# Mutating a nanobody against an ArsR/SmtB family transcription factor

The target, an ArsR/SmtB family transcription factor from Micromonosporaceae: MAESDRSATNEPIDTAAAVLQALASPIRLRIVLDVIDQEATAGELAERLGVGYTTLAKHLRHLRVAGLVRRRRSANHVRYVATPSAVLLVRAIFVTTGPDGEHGTQVRGALPRH

The starting nanobody, numbered sequentially along its chain: QVQLQESGGGLEQPGGSLRLSCATSGVNFRITLSGWYRQAPGKQRELVATFASSVGAQYADFVEGRFTISRDNAKNTVYLQMNGLRPEDTAVYYCHALVFLISTNQFGQYWGQGTQVTVSS

Here is the predicted structure of the unmutated complex.
């Protein structure tokens, strides 16, 4: 039965669903956003997000398995950074879910008045 | 809150160059992801380029190496260097940013008002 498990992990639809499931969490979305423009250790992320270290480590494992963050060893520390795939997906999500899912036409009315 | 302001658009000849700038102003913010989009008349807005420090730049296929996105963190300004301009590059160019708002501990997204680029054939 080990062979069937390997076959199942190669199914494109299952891989896509797992990626979406990994991002279907406000905490995991915030983790990804936090490491798009910077690297961070698990401790730094836990502090910034106000969650316990064990909880954060579980989320990081979930994101790493889904290919949305990767680990880099730097000196004696493990740092996390978003992958290019994560950047692509997060960008698409925010542009799609922004005001009416469209460009800034509707945002113009909220510009500073002075 | 945060505001984005584009500049640097204008009229150019085919083969010419332009450098677009997008200045981000506000207090207590950190830019998470920067991007340039464009929209030609009658067409949908499309991605041109994105930039983040840890991932680098990404470009749409039509750029074909002609444009370069960069960011000056000291000035909170994102640039799009556009070389080898073609008539089909004629569009309004918008900057976009995902921003972390330190005071509210929330993420927001912002668009500039756009700058016109016209490449005469």

All structures and binding outcomes here are computed predictions, and none comes from an assay.

1. The first design puts isoleucine in place of Leu33 in the binder's CDR1, and the modelled interaction gets stronger. Both side chains rest against the target's Ile36, Val87 and Arg91, but the nanobody shifts, and its Arg30 and Thr32 now make a salt bridge and a hydrogen bond, respectively, to target Asp37. Branching nearer the backbone may seat the loop better. This design becomes the reference.

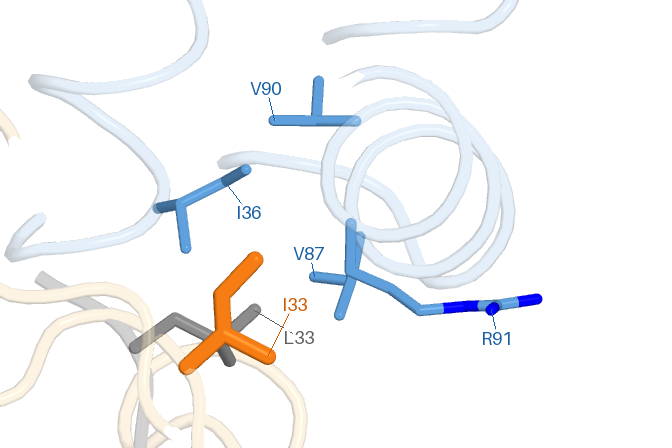
Isoleucine in place of binder Leu33 beside target Ile36, Val87 and Arg91, with the old side chain gray, the new one orange and target residues blue. Only one of the repeated predictions is pictured each time, with dashes for its possible hydrogen bonds; some don't hold up in repeat predictions, and the text doesn't count them.

2. Serine in place of Thr50 and proline in place of Ala52, both in CDR2, are predicted to weaken binding greatly. The positions still touch target Arg91 and Val87, respectively, but the binder moves, parting its Ile33 from Val87 and its Gln58 from target Pro84. Proline may constrain the backbone unfavorably, although either mutation could be responsible. The reference stands.

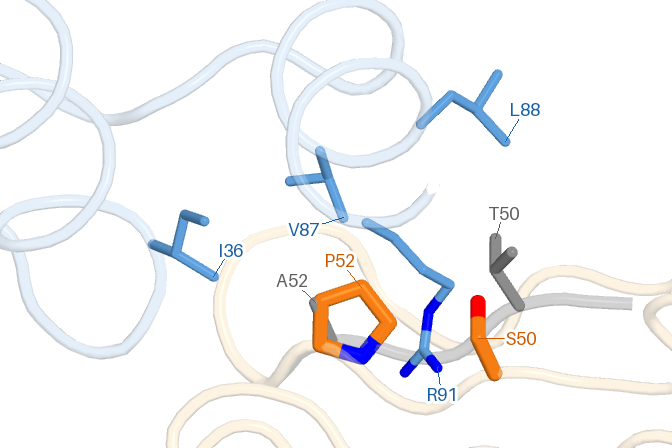
Binder Ser50 and Pro52 near target Ile36, Val87, Leu88 and Arg91.

3. With phenylalanine in place of Leu98 and tryptophan in place of Gln109, both in CDR3, the modelled interaction gets much weaker. Both rings meet target Phe94, and Phe98 also reaches target Leu33. However, the glutamine's hydrogen bond to the Phe94 backbone disappears, and binder Thr32 leaves target Asp37. The added bulk seems to displace the nanobody, and neither mutation is kept.

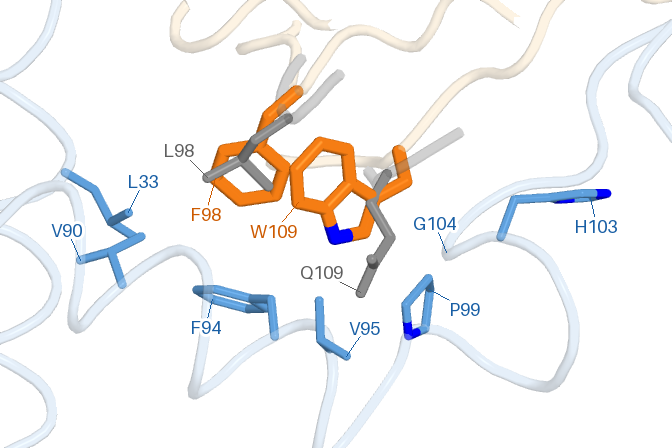
Binder Trp109 and Phe98 with target Leu33, Val90, Phe94 and Val95.

4. Glycine in place of Ala52, together with phenylalanine in place of Leu98, is predicted to impair binding severely. In the reference, these binder residues lie against target Val87 and Phe94, respectively. The variant cannot be placed reliably on the target, so its contacts offer no explanation. It is set aside.

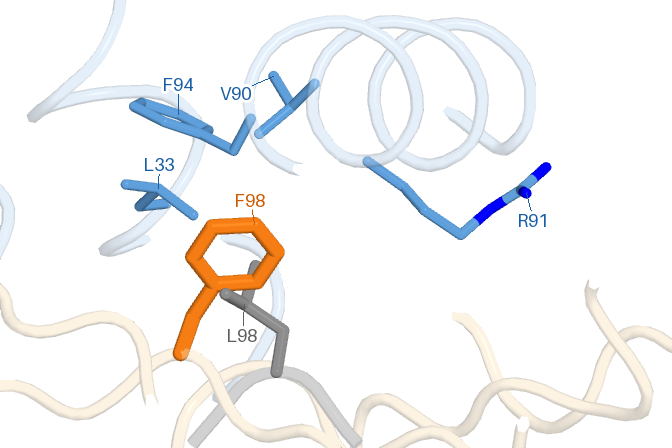
Phenylalanine in place of binder Leu98 near target Leu33, Val90, Arg91 and Phe94.

5. Isoleucine in place of Val55 in CDR2 is predicted to weaken binding. The valine fits against target Ala82, Pro84 and Val87. Isoleucine retains the latter two but loses Ala82, and the hydrogen bond from binder Thr32 to target Asp37 also goes. This patch appears to have little room for an extra carbon, so valine stays.

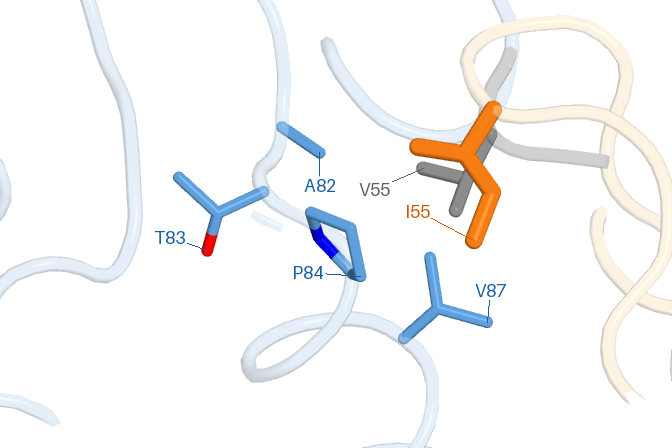
Isoleucine in place of binder Val55 beside target Ala82, Thr83, Pro84 and Val87.

6. The next design has leucine in place of Phe107 and isoleucine in place of Tyr110 in CDR3, and its modelled interaction is far weaker. The phenylalanine ring covers target Arg30 and Leu33, whereas leucine gives up the arginine and touches target Phe94 instead. A flat ring may suit the arginine better. Position 110 has no lasting target contact with either residue, but could matter indirectly. Both mutations are dropped.

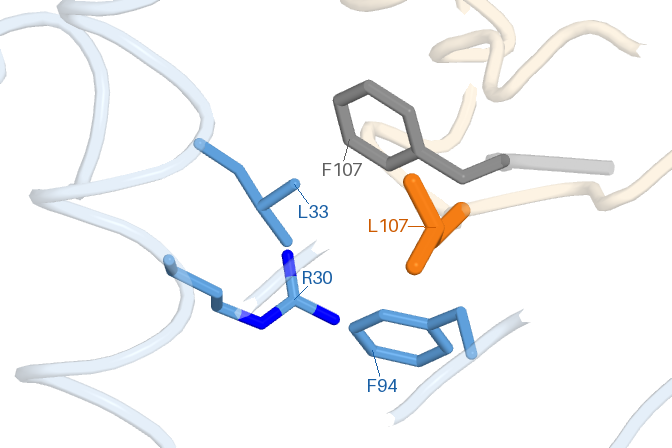
Leucine in place of binder Phe107 with target Arg30, Leu33 and Phe94.

7. Glutamate in place of Ser54 in CDR2 leaves predicted binding about the same. The serine hydrogen-bonds to the backbone of target Ile36. Glutamate trades that bond for a salt bridge to target Arg72 and packing against Gln38 and Val81, but it also approaches the target's negatively charged Glu39. Gains and losses plausibly cancel, and the reference is retained.

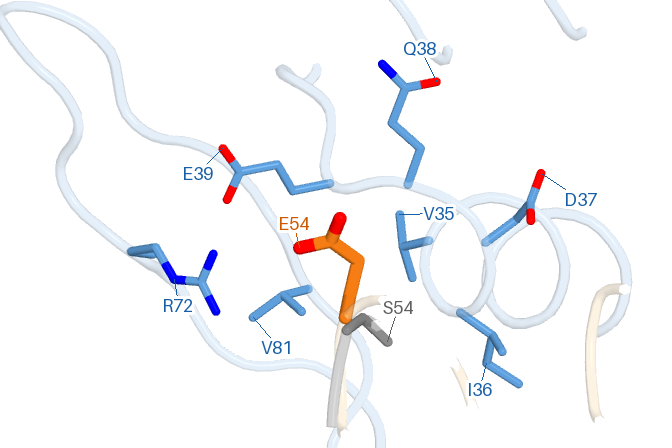
Glutamate in place of binder Ser54 among target Ile36, Gln38, Glu39, Arg72 and Val81.

8. Phenylalanine in place of Ser54 and valine in place of Leu98 make little difference to predicted binding. The ring spreads over target Asp37, Gln38, Glu39 and Val81, perhaps compensating for the serine's lost hydrogen bond. Binder Val98 touches target Phe94, as leucine does. Position 54 seems to have room for large side chains, but neither mutation is adopted.

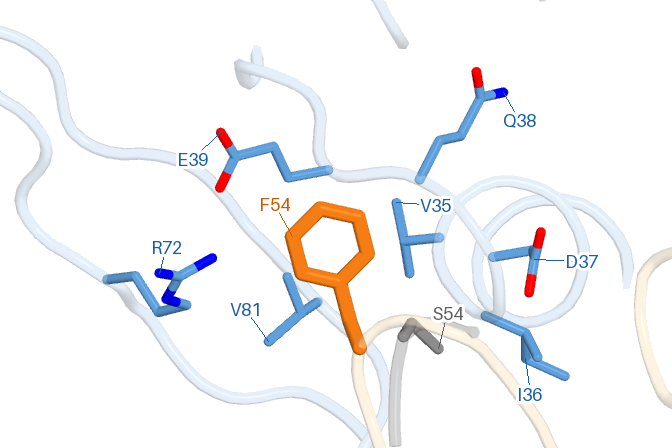
Phenylalanine in place of binder Ser54 beside target Asp37, Gln38, Glu39 and Val81.

9. With isoleucine in place of Thr32 in CDR1 and aspartate in place of Gln109, the modelled interaction gets weaker. Isoleucine preserves the packing on target Ile36 and Asp37 but has no hydroxyl to bond with the latter. The shorter aspartate only grazes target Phe94 and cannot donate the glutamine's hydrogen bond to its backbone. Either loss could contribute, and the reference stands.

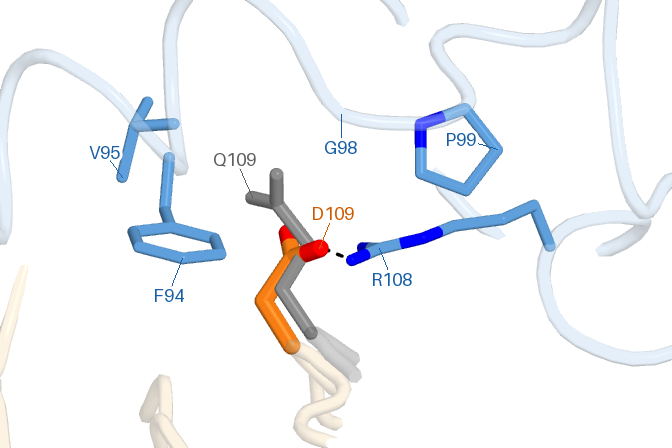
Aspartate in place of binder Gln109 near target Phe94, Gly98 and Pro99.

10. Threonine in place of Ser54, with glutamate in place of Gly108 in CDR3, is predicted to strengthen binding. Threonine keeps the hydrogen bond to the backbone of target Ile36 and, with its added methyl group, extends the packing to target Gln38. Position 108 makes no persistent contact before or after, though an indirect contribution is possible. Both mutations enter the new reference.

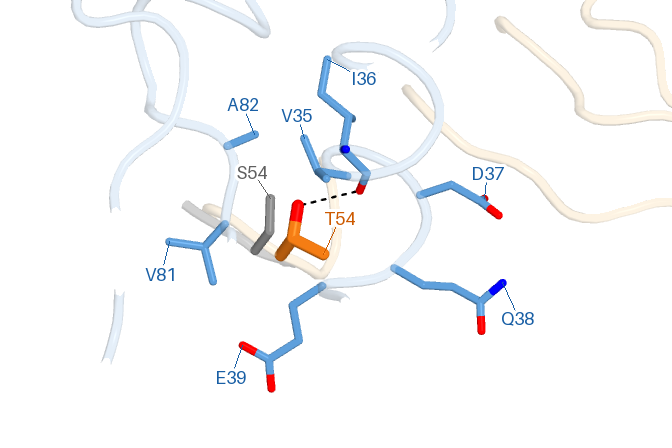
Threonine in place of binder Ser54 beside target Ile36, Asp37 and Gln38.

11. Aspartate in place of Phe100 in CDR3 and leucine in place of Gln109 are predicted to impair binding sharply. Position 100 loses its faint contact with target Arg30. Leucine lies against target Val95 rather than Phe94, and its nonpolar side chain cannot replace the glutamine's hydrogen bond. Binder Thr32 also loses its bond to target Asp37 as the nanobody shifts. Neither mutation is carried forward.

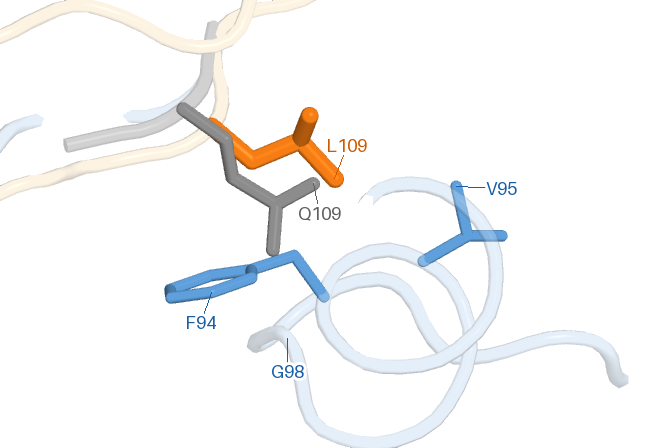
Leucine in place of binder Gln109 with target Phe94, Val95 and Gly98.

12. Given serine in place of Thr50 and methionine in place of Leu98, the modelled interaction gets weaker. Serine adds a hydrogen bond to target Arg91, and methionine stays against target Phe94. Yet the binder repositions, breaking the bonds from its Arg30 and Thr32 to target Asp37. New hydrogen bonds there from binder Ser53 apparently fail to compensate, and the reference is unchanged.

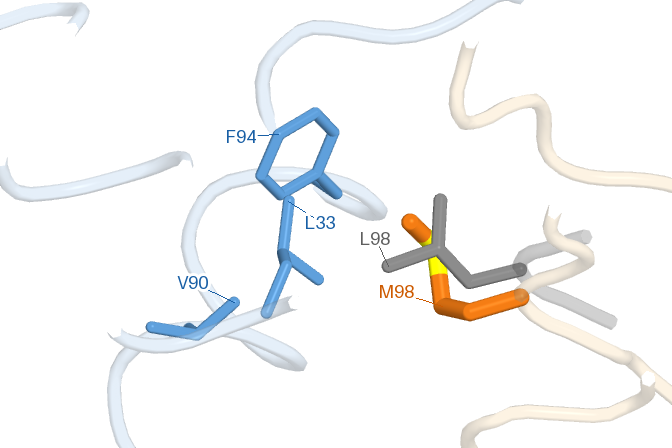
Methionine in place of binder Leu98 near target Leu33, Val90 and Phe94.

13. Isoleucine in place of Val55, now with valine in place of Phe100, is predicted to weaken binding substantially. Isoleucine loses target Ala82 and Thr83, while position 100 no longer brushes target Arg30. This echoes the apparent poor fit in design 5, although the second mutation may add to the cost. Both are discarded.

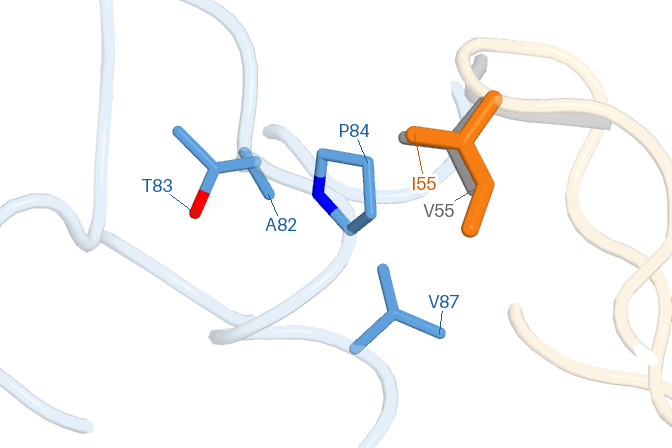
Isoleucine in place of binder Val55 against target Ala82, Thr83, Pro84 and Val87.

14. Serine in place of Thr104 in CDR3 leaves the modelled interaction essentially unchanged. Neither residue makes sustained contact with the target, which probably explains why removing a methyl group matters so little. The reference keeps threonine.

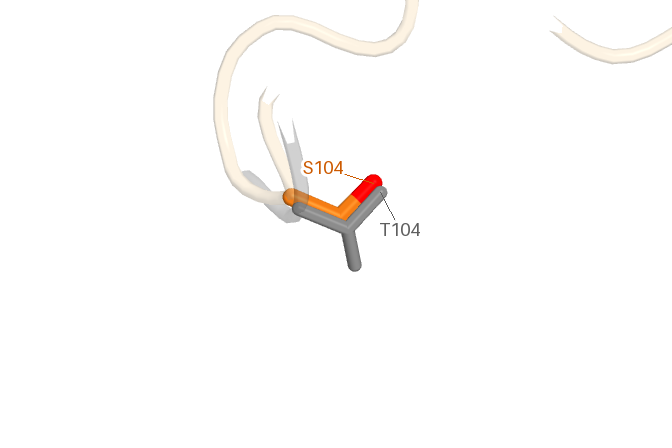
Serine in place of binder Thr104, with no target residue close enough to draw.

15. This design carries methionine in place of Arg30 in CDR1 and leucine in place of Val55, and the modelled interaction gets much weaker. Uncharged methionine cannot maintain the salt bridge to target Asp37 and scarcely reaches it. Leucine keeps the valine's contacts with target Ala82, Thr83, Pro84 and Val87. The lost charge is the visible suspect, but leucine's bulk may also count. The reference stands.

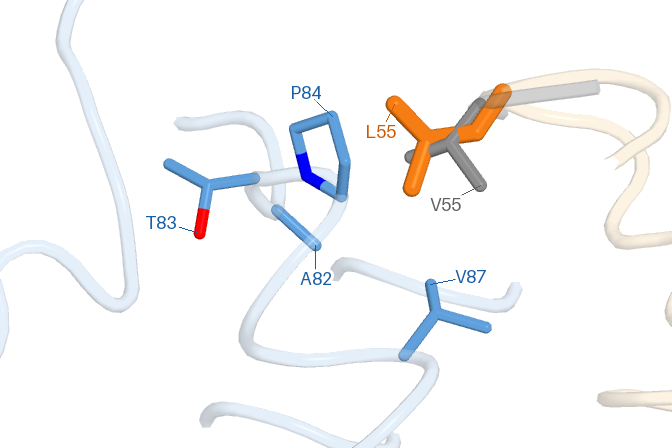
Leucine in place of binder Val55 beside target Ala82, Thr83, Pro84 and Val87.

16. Histidine in place of Phe100 and threonine in place of Asn105, both in CDR3, have no appreciable effect on predicted binding. Threonine reproduces the asparagine's backbone and side-chain hydrogen bonds to target Arg30. Histidine exchanges a marginal contact with that arginine for a hydrogen bond to target Asp37, perhaps worth little because it competes with water. Neither is retained.

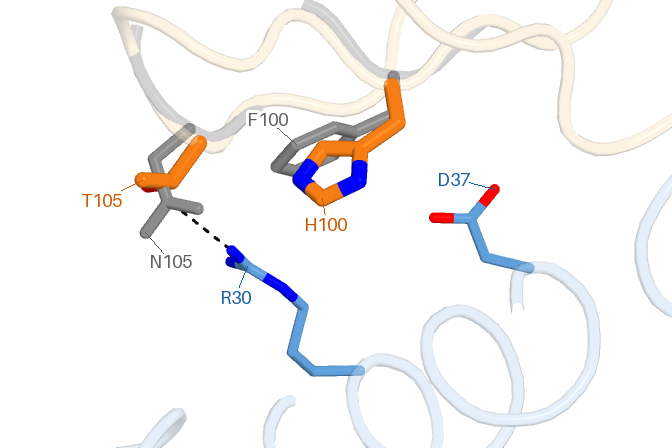
Binder Thr105 and His100 with target Arg30 and Asp37.

17. Valine in place of Ile33 and leucine in place of Phe100 are predicted to impair binding markedly. The shorter valine still meets target Ile36 and Val87 but falls short of Arg91, and binder Thr32 separates from target Asp37. Leucine, like phenylalanine, merely skims target Arg30. Underfilling at position 33 is a plausible cause, though it is not tested alone. The reference is kept.

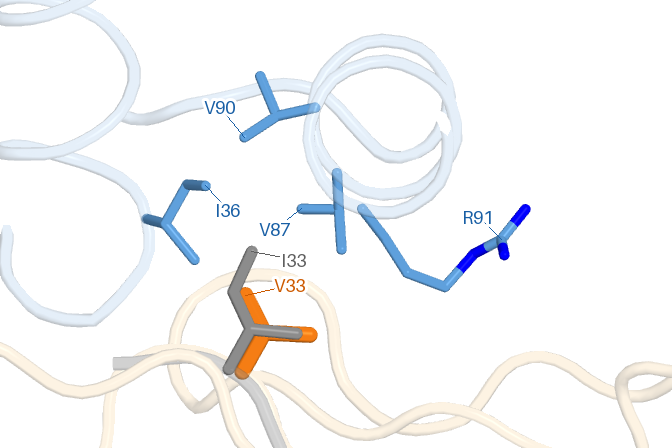
Valine in place of binder Ile33 near target Ile36, Val87, Val90 and Arg91.

18. Isoleucine in place of Leu98 and tyrosine in place of Phe107 are predicted to improve binding. Isoleucine extends the packing from target Phe94 to Val90 and Arg91. Tyrosine keeps a ring over target Arg30 and Leu33, and its hydroxyl allows new hydrogen bonds to target Asp34 and the Leu33 backbone. Both add contacts without surrendering any, so either may help. This becomes the reference.

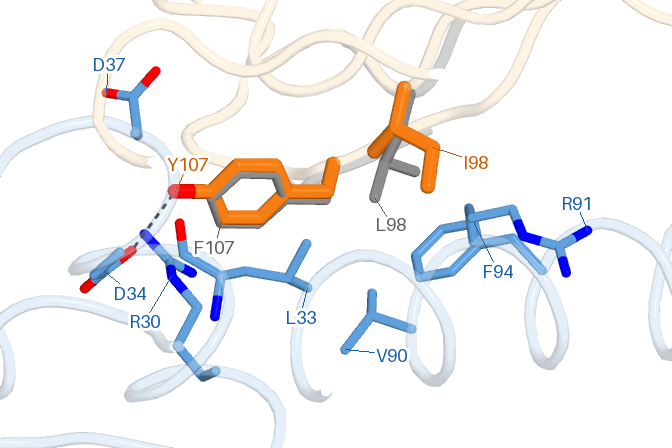
Binder Tyr107 and Ile98 with target Arg30, Leu33, Asp34, Val90, Arg91 and Phe94.

19. With alanine in place of Thr32 and asparagine in place of Ile98, the modelled interaction gets far weaker, and no trustworthy binding arrangement emerges. Alanine lacks the hydroxyl that bonds to target Asp37, and polar asparagine seems ill suited to target Val90 and Phe94. These reasons rest on the reference's contacts alone. Neither mutation is kept.

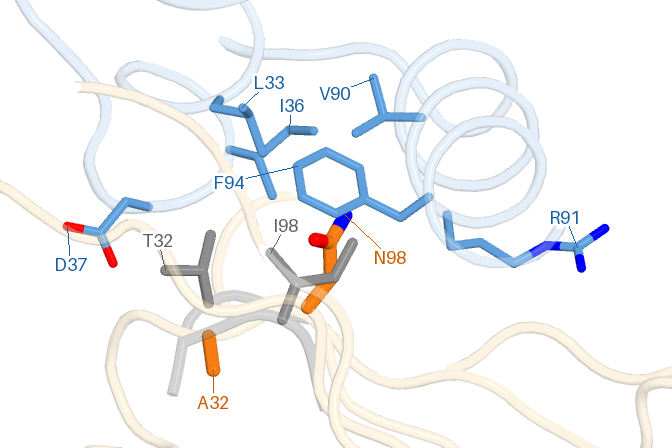
Binder Asn98 and Ala32, laid onto the reference's pose, near target Ile36, Asp37, Val90 and Phe94.

Design 18 is the best overall, with a confidently modelled interface and much stronger predicted binding than the starting nanobody. It carries Ile33, Thr54, Ile98, Tyr107 and Glu108.

Its sequence is: QVQLQESGGGLEQPGGSLRLSCATSGVNFRITISGWYRQAPGKQRELVATFASTVGAQYADFVEGRFTISRDNAKNTVYLQMNGLRPEDTAVYYCHAIVFLISTNQYEQYWGQGTQVTVSS

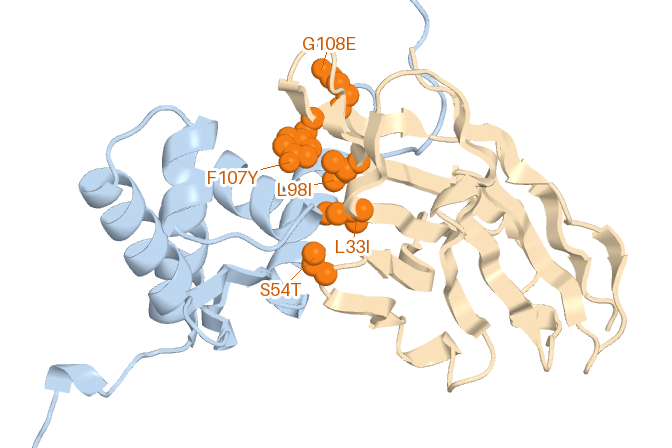
The final complex, with the target pale blue, the binder pale orange and side chains that differ from the start as orange spheres.

The predictions favor closely fitting aliphatic side chains against the target's largely hydrophobic patches. These are isoleucine at binder position 33 against Ile36, Val87 and Val90, valine at 55 against Ala82 through Pro84 and Val87, and isoleucine at 98 against Val90, Arg91 and Phe94. Of the mutations retained, only Ile33 is tested alone.

Around this packing, they favor matched polar groups. Binder Arg30 and Thr32 offer a positive charge and a hydroxyl to target Asp37, while Thr54 and Gln109 donate hydrogen bonds to the backbones of target Ile36 and Phe94. Position 107 suits an aromatic ring with a hydroxyl for target Asp34, and 105 a small polar partner for target Arg30. Positions 54 and 104 appear tolerant.

The predictions argue against enlarging binder Val55 and, less certainly because the mutations come in pairs, against shortening Ile33, placing phenylalanine or asparagine at 98, placing glycine or proline at 52, or removing the polar groups of Arg30, Thr32 and Gln109. They favor mutations that add contacts while preserving those already made.